Biochemist: The target is the HTH-type transcriptional regulator MT1864/Rv1816-like C-terminal domain-containing protein, with this sequence: MFTAKHEVEPDAEIRVLGHRSLEIAAEVIAEAQRSGAVRSGDAVRLAQVAFSTVHGLAVLAVGDLLDDTPVGEATDLALEILLTGLRGTS

The starting design is an 88-residue minibinder: MSEMEELERFLDIVLKVYEKKYKKKGKEVPEKIKELLERYKEAVRKSKDLIEAKFIPLLAAFGPAAVADPKTAKEILKAGIEVLERRQ

In silico complex, binder last:
């Protein structure tokens, strides 16, 4: 008796939108890989790392877990690390 | 309209979605979210290549969405997807 699979949970729609956002990010990365602007590698994994970083930053910032680090400085550093890592030479 | 102007406008839309939702709750948008969004917008203005111009608006939408209620997060994600799909 399997009845629950006909319902879309609110979290399920967020998962669908999140997957689509990740696909778009991976496509942007893959396009940049073809031009040489972004390092070789699995574009989906690269996108996942980038999103994990900014998700964690937002959670820490709103939760006041960055202590003495101003949000702006943490954001600038996160962008520097992500973009530098994405551009690497490989 | 230039690609940069469209991406900056997307970031303004993200902020307005936050403002609308917090106003409905009788609150102001957290200053930390506004600062995050302003830094992403600055990064778009400084962008010199494709990855920065397209990727940063996604980060700006997705990062703060992590701390939004589910309805606000969906609206932000939908807006971001629409903008970026139109550019592909």
């Amino acid at each position: 008796m399997f009845t629950a699979k006909h319902e879309v949970e609110p979290d399920a729609e967020i998962r669908v939108l999140g997957h689509r956002s990740l696909e778009i990010a991976a496509e942007v990365i893959a396009e940049a890989q073809r031009s040489g602007a972004v390092r070789s590698g699995d574009a989906v994994r690269l996108a996942q790392v980038a999103f994990s970083t900014v998700h964690g930053l937002a959670v820490l910032a709103v939760g006041d877990l960055l202590d003495d680090t101003p949000v702006g400085e943490a954001t600038d550093l996160a962008l520097e690390i992500l973009l530098t890592g994405l551009r690497g030479t490989s | 309209m230039s690609e940069m102007e469209e991406l900056e406008r997307f970031l303004d839309i993200v902020l307005k979605v936050y403002e609308k939702k917090y106003k409905k709750k009788g609150k102001e948008v957290p200053e930390k979210i506004k600062e995050l969004l302003e830094r992403y917008k600055e990064a778009v203005r400084k962008s010199k290549d494709l990855i920065e111009a397209k990727f940063i608006p996604l980060l700006a939408a997705f990062g703060p969405a992590a701390v939004a209620d589910p309805k606000t997060a969906k609206e932000i994600l939908k807006a971001g997807i629409e903008v970026l799909e139109r550019r592909q």

Where do they meet?

Structural biologist: On a helical, largely hydrophobic face of the target. Binder helix 3 lays Phe55, Leu58, Leu59 and Phe62 around target Ala50 and Phe51. Helix 2 covers target Val71 and Thr75, and helix 4 follows target Leu17 and Ile24. All structures and outcomes here are computed predictions of the interface, not measurements.

Biochemist: Does changing binder phenylalanine 55 to isoleucine, with glutamine 88 to alanine, impair binding?

Structural biologist: Yes, predicted binding is impaired. Phe55 sits among target Ala25, Ile29, Ala50 and Leu86, while Gln88 has no stable partner. The variant cannot be placed reliably on the target. Isoleucine may underfill the pocket, though neither change is isolated.

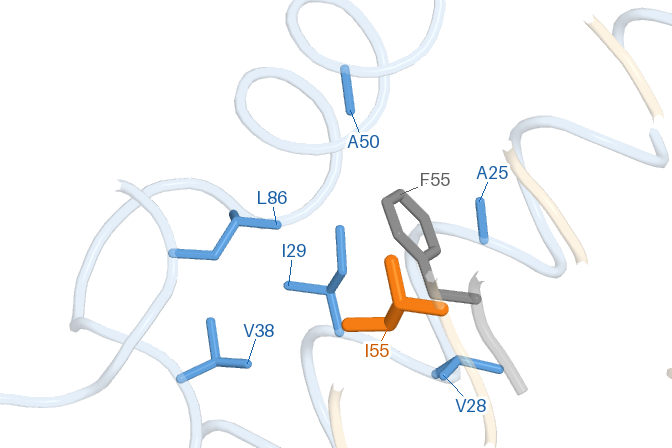
Phenylalanine 55 (gray) to isoleucine (orange), with target residues including Ile29, Ala50 and Leu86 in blue. These views use one predicted model apiece and draw its polar contacts as dashes; the text follows the consensus of the predictions, so the two can differ.

Biochemist: Does isoleucine 51 to alanine improve binding, or is it a liability?

Structural biologist: It's a predicted liability. Ile51, on helix 3, rests against target Ala32 and Val38, and with alanine no dependable binding arrangement emerges. A methyl group is probably too little to support this end of the interface.

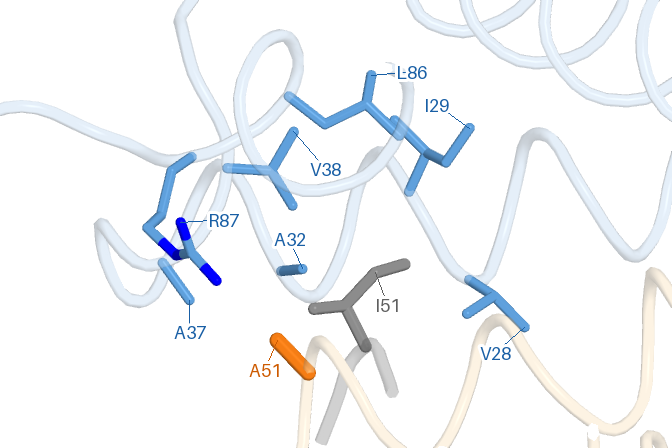
Isoleucine 51 to alanine, near target Ala32 and Val38.

Biochemist: Should phenylalanine 62 to leucine and isoleucine 81 to serine go into affinity maturation?

Structural biologist: No; together they seem to undermine modelled binding severely. Phe62 meets target Phe51, and Ile81, on helix 4, lies across target Leu17, Arg20 and Ile24. The variant's placement is uncertain, plausibly because both helices lose nonpolar surface at once.

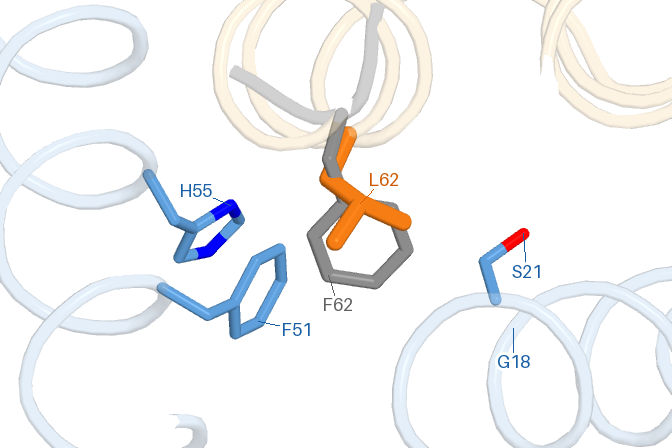
Phenylalanine 62 to leucine, beside target Phe51 and His55.

Biochemist: Does the proline 70 to tryptophan variant bind more tightly than the parent?

Structural biologist: No, about as tightly, by prediction. Pro70, on helix 4, only grazes target Ile14. The broad indole ring settles against that residue without evident benefit, so the starting design remains the parent.

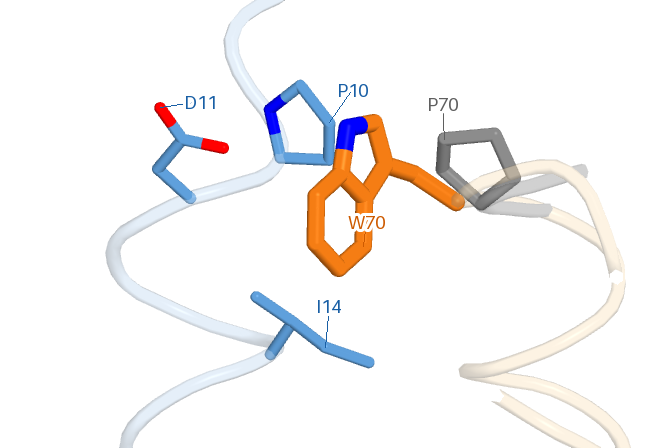
Proline 70 to tryptophan, with target Pro10, Asp11 and Ile14.

Biochemist: Can a variant with phenylalanine 55 to arginine and lysine 74 to methionine out-bind the parent?

Structural biologist: No, it is predicted to fall far short, and no convincing complex forms. Arginine would bring a charge into Phe55's hydrophobic pocket, and methionine cannot keep the salt bridge from helix 4's Lys74 to target Glu13. I suspect the buried charge, but the effects are entangled.

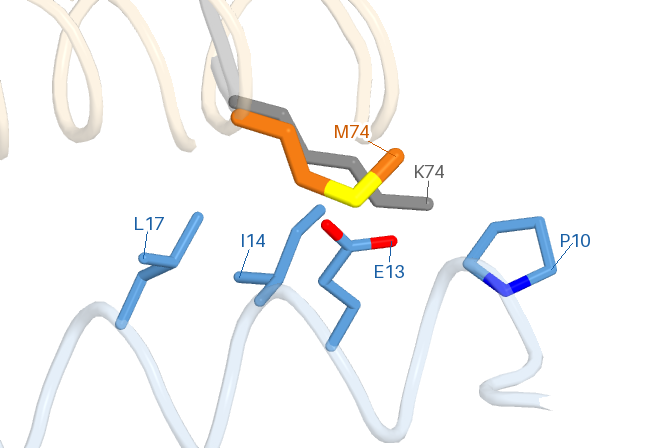
Lysine 74 to methionine, near target Glu13, Ile14 and Leu17.

Biochemist: Could you help me understand how lysine 32 to glutamate, proline 57 to methionine and lysine 74 to alanine affect recognition?

Structural biologist: Predicted recognition improves greatly, and this becomes the parent. On helix 2, Lys32 had a salt bridge to target Asp64 and a hydrogen bond to the target's Ala61 backbone; Glu32 simply rests on target Ala61 and Val71. Ala74 touches target Glu13 but gives up lysine's salt bridge and its reach to target Ile14 and Leu17. Binder Glu52 also loses its bridge to target Arg87.

Those losses don't explain the gain. Position 57 has no lasting target contact either way, but removing a proline might steady helix 3. No single change can take the credit.

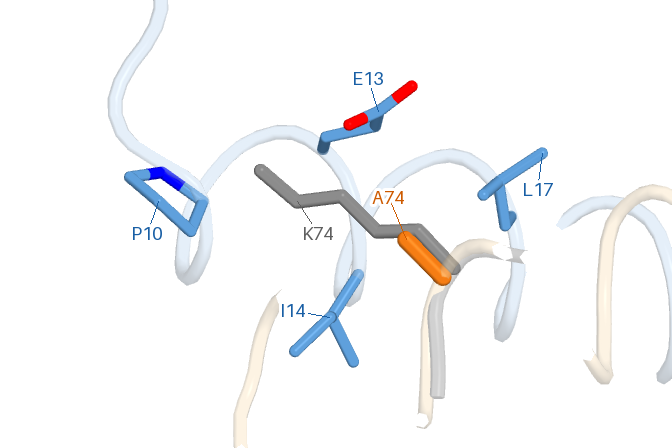
Lysine 74 to alanine, near target Glu13, Ile14 and Leu17.

Biochemist: Do isoleucine 51 to asparagine and alanine 74 to asparagine impair binding?

Structural biologist: No; computed binding is left intact, and the parent stays. Position 51 shifts from target Glu31 to Val28. Asn74 hydrogen-bonds to target Glu13 and the backbone of target Ile14, but such bonds may only repay the cost of displacing water.

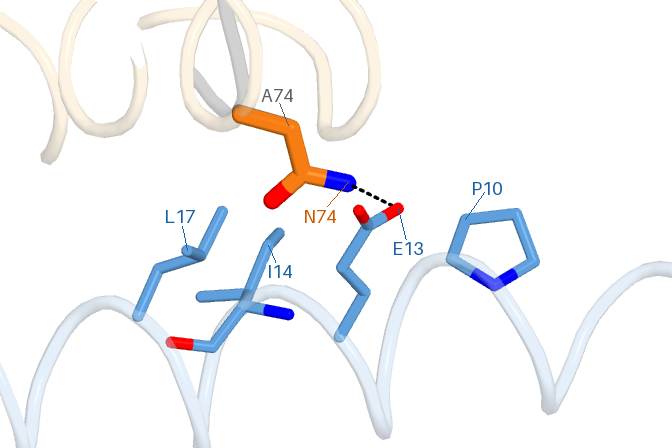
Alanine 74 to asparagine, with target Glu13, Ile14 and Leu17.

Biochemist: Are isoleucine 51 to tyrosine and glutamate 85 to tyrosine an improvement or a liability?

Structural biologist: A large liability in the predictions. Tyr51 contacts target Ala32 instead of Glu31. On helix 4, Tyr85 trades a salt bridge with target Arg20 for a hydrogen bond to target Glu27, and binder Ile81 leaves target Leu17. Either the lost charge pair or the added bulk could be responsible.

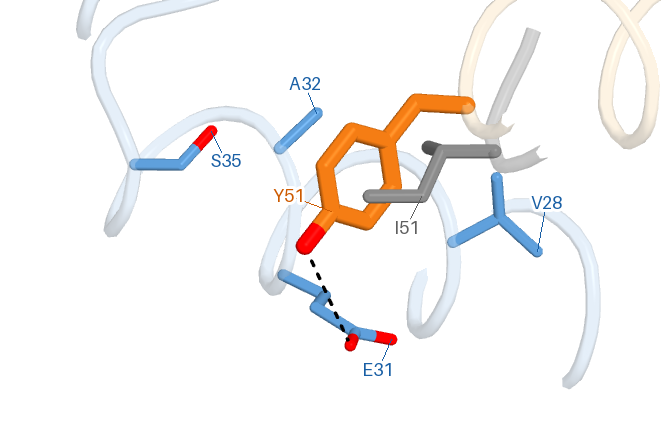
Isoleucine 51 to tyrosine, beside target Val28, Glu31 and Ala32.

Biochemist: Should phenylalanine 55 to isoleucine, with alanine 74 back to lysine, go into affinity maturation?

Structural biologist: No; the pair is expected to undermine binding. Lys74 regains its bridge to target Glu13. However, where Phe55 nestled against target Ile29, Ala50 and Leu86, Ile55 only brushes the pocket's lining. That again suggests a short, branched side chain cannot replace the ring.

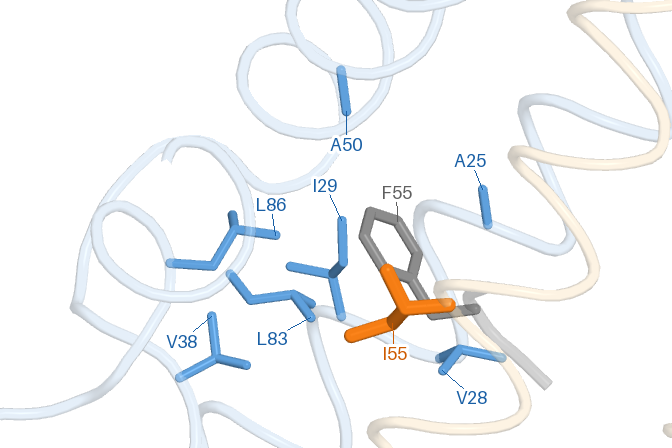
Phenylalanine 55 to isoleucine, among target Val28, Val38, Leu83 and Leu86.

Biochemist: With isoleucine 56 to valine and leucine 59 to phenylalanine, does the binder hold more tightly?

Structural biologist: No, less tightly, as modelled. Val56 loses a glancing contact with target Leu83. Phe59 keeps leucine's partners, target Ala50, Phe51 and Val54, and adds target Leu79 and Leu82. But binder Phe55 slips off target Ala50, and binder Leu58 off target Ile24, so the larger ring may displace its neighbours.

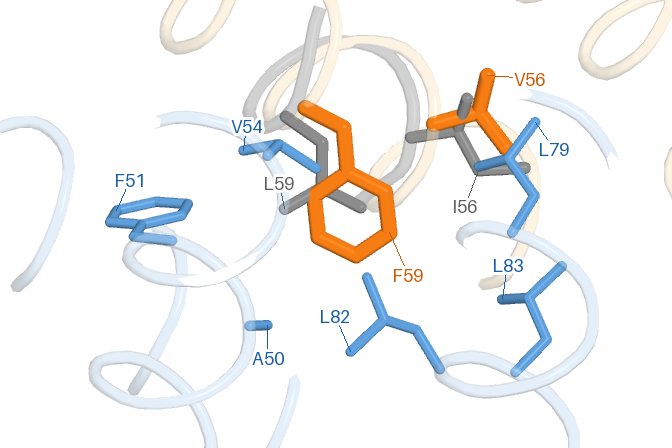
Leucine 59 to phenylalanine and isoleucine 56 to valine, with target Phe51, Val54, Leu79 and Leu83.

Biochemist: Can tyrosine 40 to phenylalanine plus alanine 74 to methionine out-bind the parent?

Structural biologist: No, its predicted binding falls short. Phe40, on helix 2, retains target Val54, Thr75 and Leu79, while Met74 spreads over target Pro10, Glu13, Ile14 and Leu17. Binder Leu36, though, loses target Val71 and Thr75. Helix 2 may sit less well, but I cannot say which change causes that.

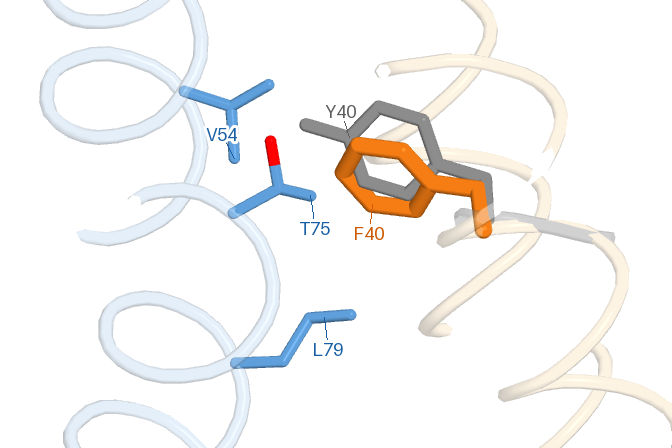
Tyrosine 40 to phenylalanine, facing target Val54, Thr75 and Leu79.

Biochemist: I wonder what valine 17 to leucine and leucine 84 to methionine in the binder do for recognition.

Structural biologist: Modelled recognition improves, and both are carried forward. Binder position 17, on helix 1, makes no persistent target contact, and Met84, on helix 4, touches target Ile24 as leucine did. The contacts leave the gain unexplained; better internal packing or a more adaptable fit is possible.

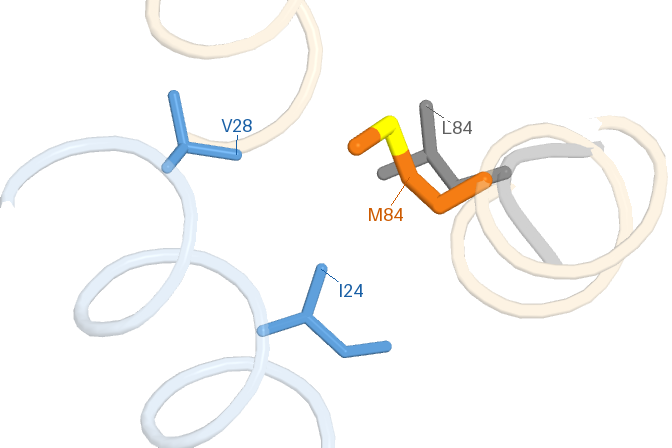
Leucine 84 to methionine, beside target Ile24 and Val28.

Biochemist: Do glycine 63 to valine and leucine 77 to tryptophan impair binding?

Structural biologist: Yes, binding is predicted to weaken. Gly63, on helix 3, skims target Val54, His55 and Ala58, and valine presses on that alanine. On helix 4, Trp77 extends beyond target Leu17 to Ile14 and Gly18. Meanwhile binder Phe62 loses target His55, and binder Ala73 loses target Ile14. The extra bulk may prop the surfaces apart.

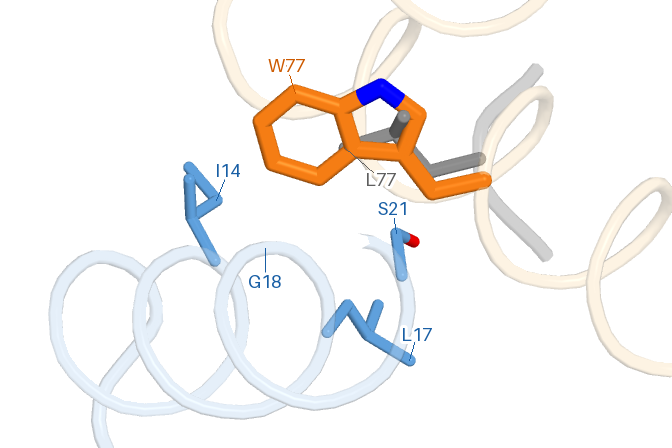
Leucine 77 to tryptophan, with target Ile14, Leu17 and Gly18.

Biochemist: Do glutamate 32 to lysine, tyrosine 40 to methionine and phenylalanine 55 to histidine help, or are they a liability?

Structural biologist: They're a severe predicted liability. Lys32 recovers its bridge to target Asp64, but Met40 loses target Thr75. His55 touches target Val28 and Ile29 while letting go of target Ala50 and Leu86. A smaller, polar ring probably suits that greasy pocket poorly, although all three changes may contribute.

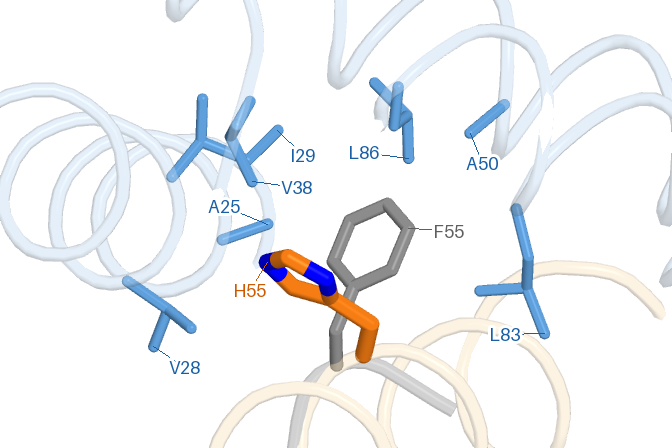
Phenylalanine 55 to histidine, among target Val28, Ile29, Ala50 and Leu86.

Biochemist: Should glutamate 35 to phenylalanine, phenylalanine 62 to glutamine and leucine 77 to serine enter affinity maturation?

Structural biologist: Optional; computed binding seems unaffected, and the parent is kept. Phe35, on helix 2, retains target Val71 but not Gly72. Gln62 retains target Phe51 but not His55, and Ser77 still reaches target Leu17. This tolerance at 62 hints that losing binder Ile81 mattered more in the earlier pairing, without proving it.

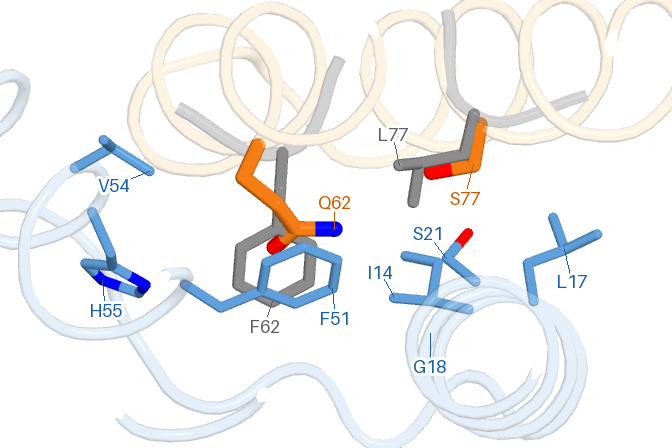
Phenylalanine 62 to glutamine and leucine 77 to serine, near target Leu17, Phe51 and His55.

Biochemist: Does the leucine 11 to proline variant bind more tightly than the parent?

Structural biologist: Yes, more tightly in the prediction, so it becomes the parent. Neither side chain at this helix 1 position steadily engages the target, so contacts offer no explanation. Proline usually disrupts helices, and I wouldn't generalise from this.

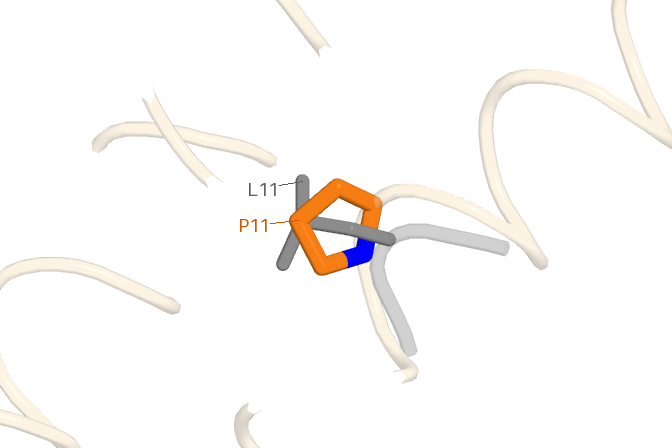
Leucine 11 to proline, with no target residue near enough to show.

Biochemist: Can isoleucine 51 to asparagine with lysine 71 to tyrosine out-bind that parent?

Structural biologist: No, it's a predicted tie, and neither is retained. Asn51 again exchanges target Glu31 for Val28. Binder Tyr71, on helix 4, reaches target Pro10 where lysine had no regular partner, but this peripheral contact apparently adds little.

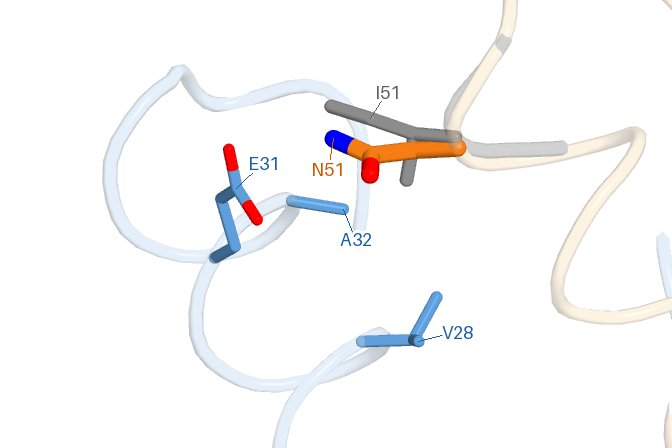
Isoleucine 51 to asparagine, beside target Val28, Glu31 and Ala32.

Biochemist: Which design comes out best overall?

Structural biologist: The one combining leucine 11 to proline, valine 17 to leucine, lysine 32 to glutamate, proline 57 to methionine, lysine 74 to alanine and leucine 84 to methionine. Its interface is confidently modelled, and its predicted binding is far better than the starting design's.

Its sequence is: MSEMEELERFPDIVLKLYEKKYKKKGKEVPEEIKELLERYKEAVRKSKDLIEAKFIMLLAAFGPAAVADPKTAAEILKAGIEVMERRQ

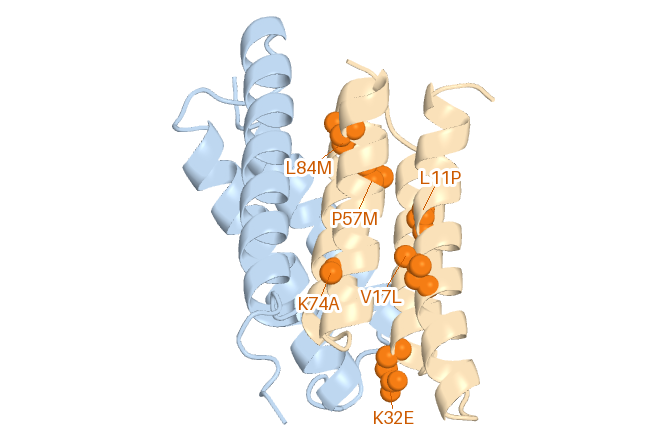
The whole final complex, with the target pale blue, the binder pale orange and the changed side chains as orange spheres.

Biochemist: So what does this target want from a binder?

Structural biologist: The predictions favor a hydrophobic helix 3, with phenylalanine at 55 against target Ile29, Ala50 and Leu86, and leucines at 58 and 59 beside target Phe51. Flanking it, the best design keeps Leu36 and Tyr40 on target Thr75, and Ile81 and Met84 on target Ile24. Salt bridges join binder Arg39, Lys78 and Glu85 to target Asp76, Glu13 and Arg20, respectively. Binder position 51 seems to need more than alanine, though asparagine serves, while alanine suffices at 74, and 62 and 77 can accept polar residues.

They disfavor variants that replace Phe55, put serine at 81 or tyrosines at 51 and 85, or add bulk at 59 or at 63 and 77, although those lessons come from combined changes. Extra contacts alone are a poor guide: the predicted gains keep the hydrophobic centre intact, and each includes a change at a position that doesn't steadily touch the target.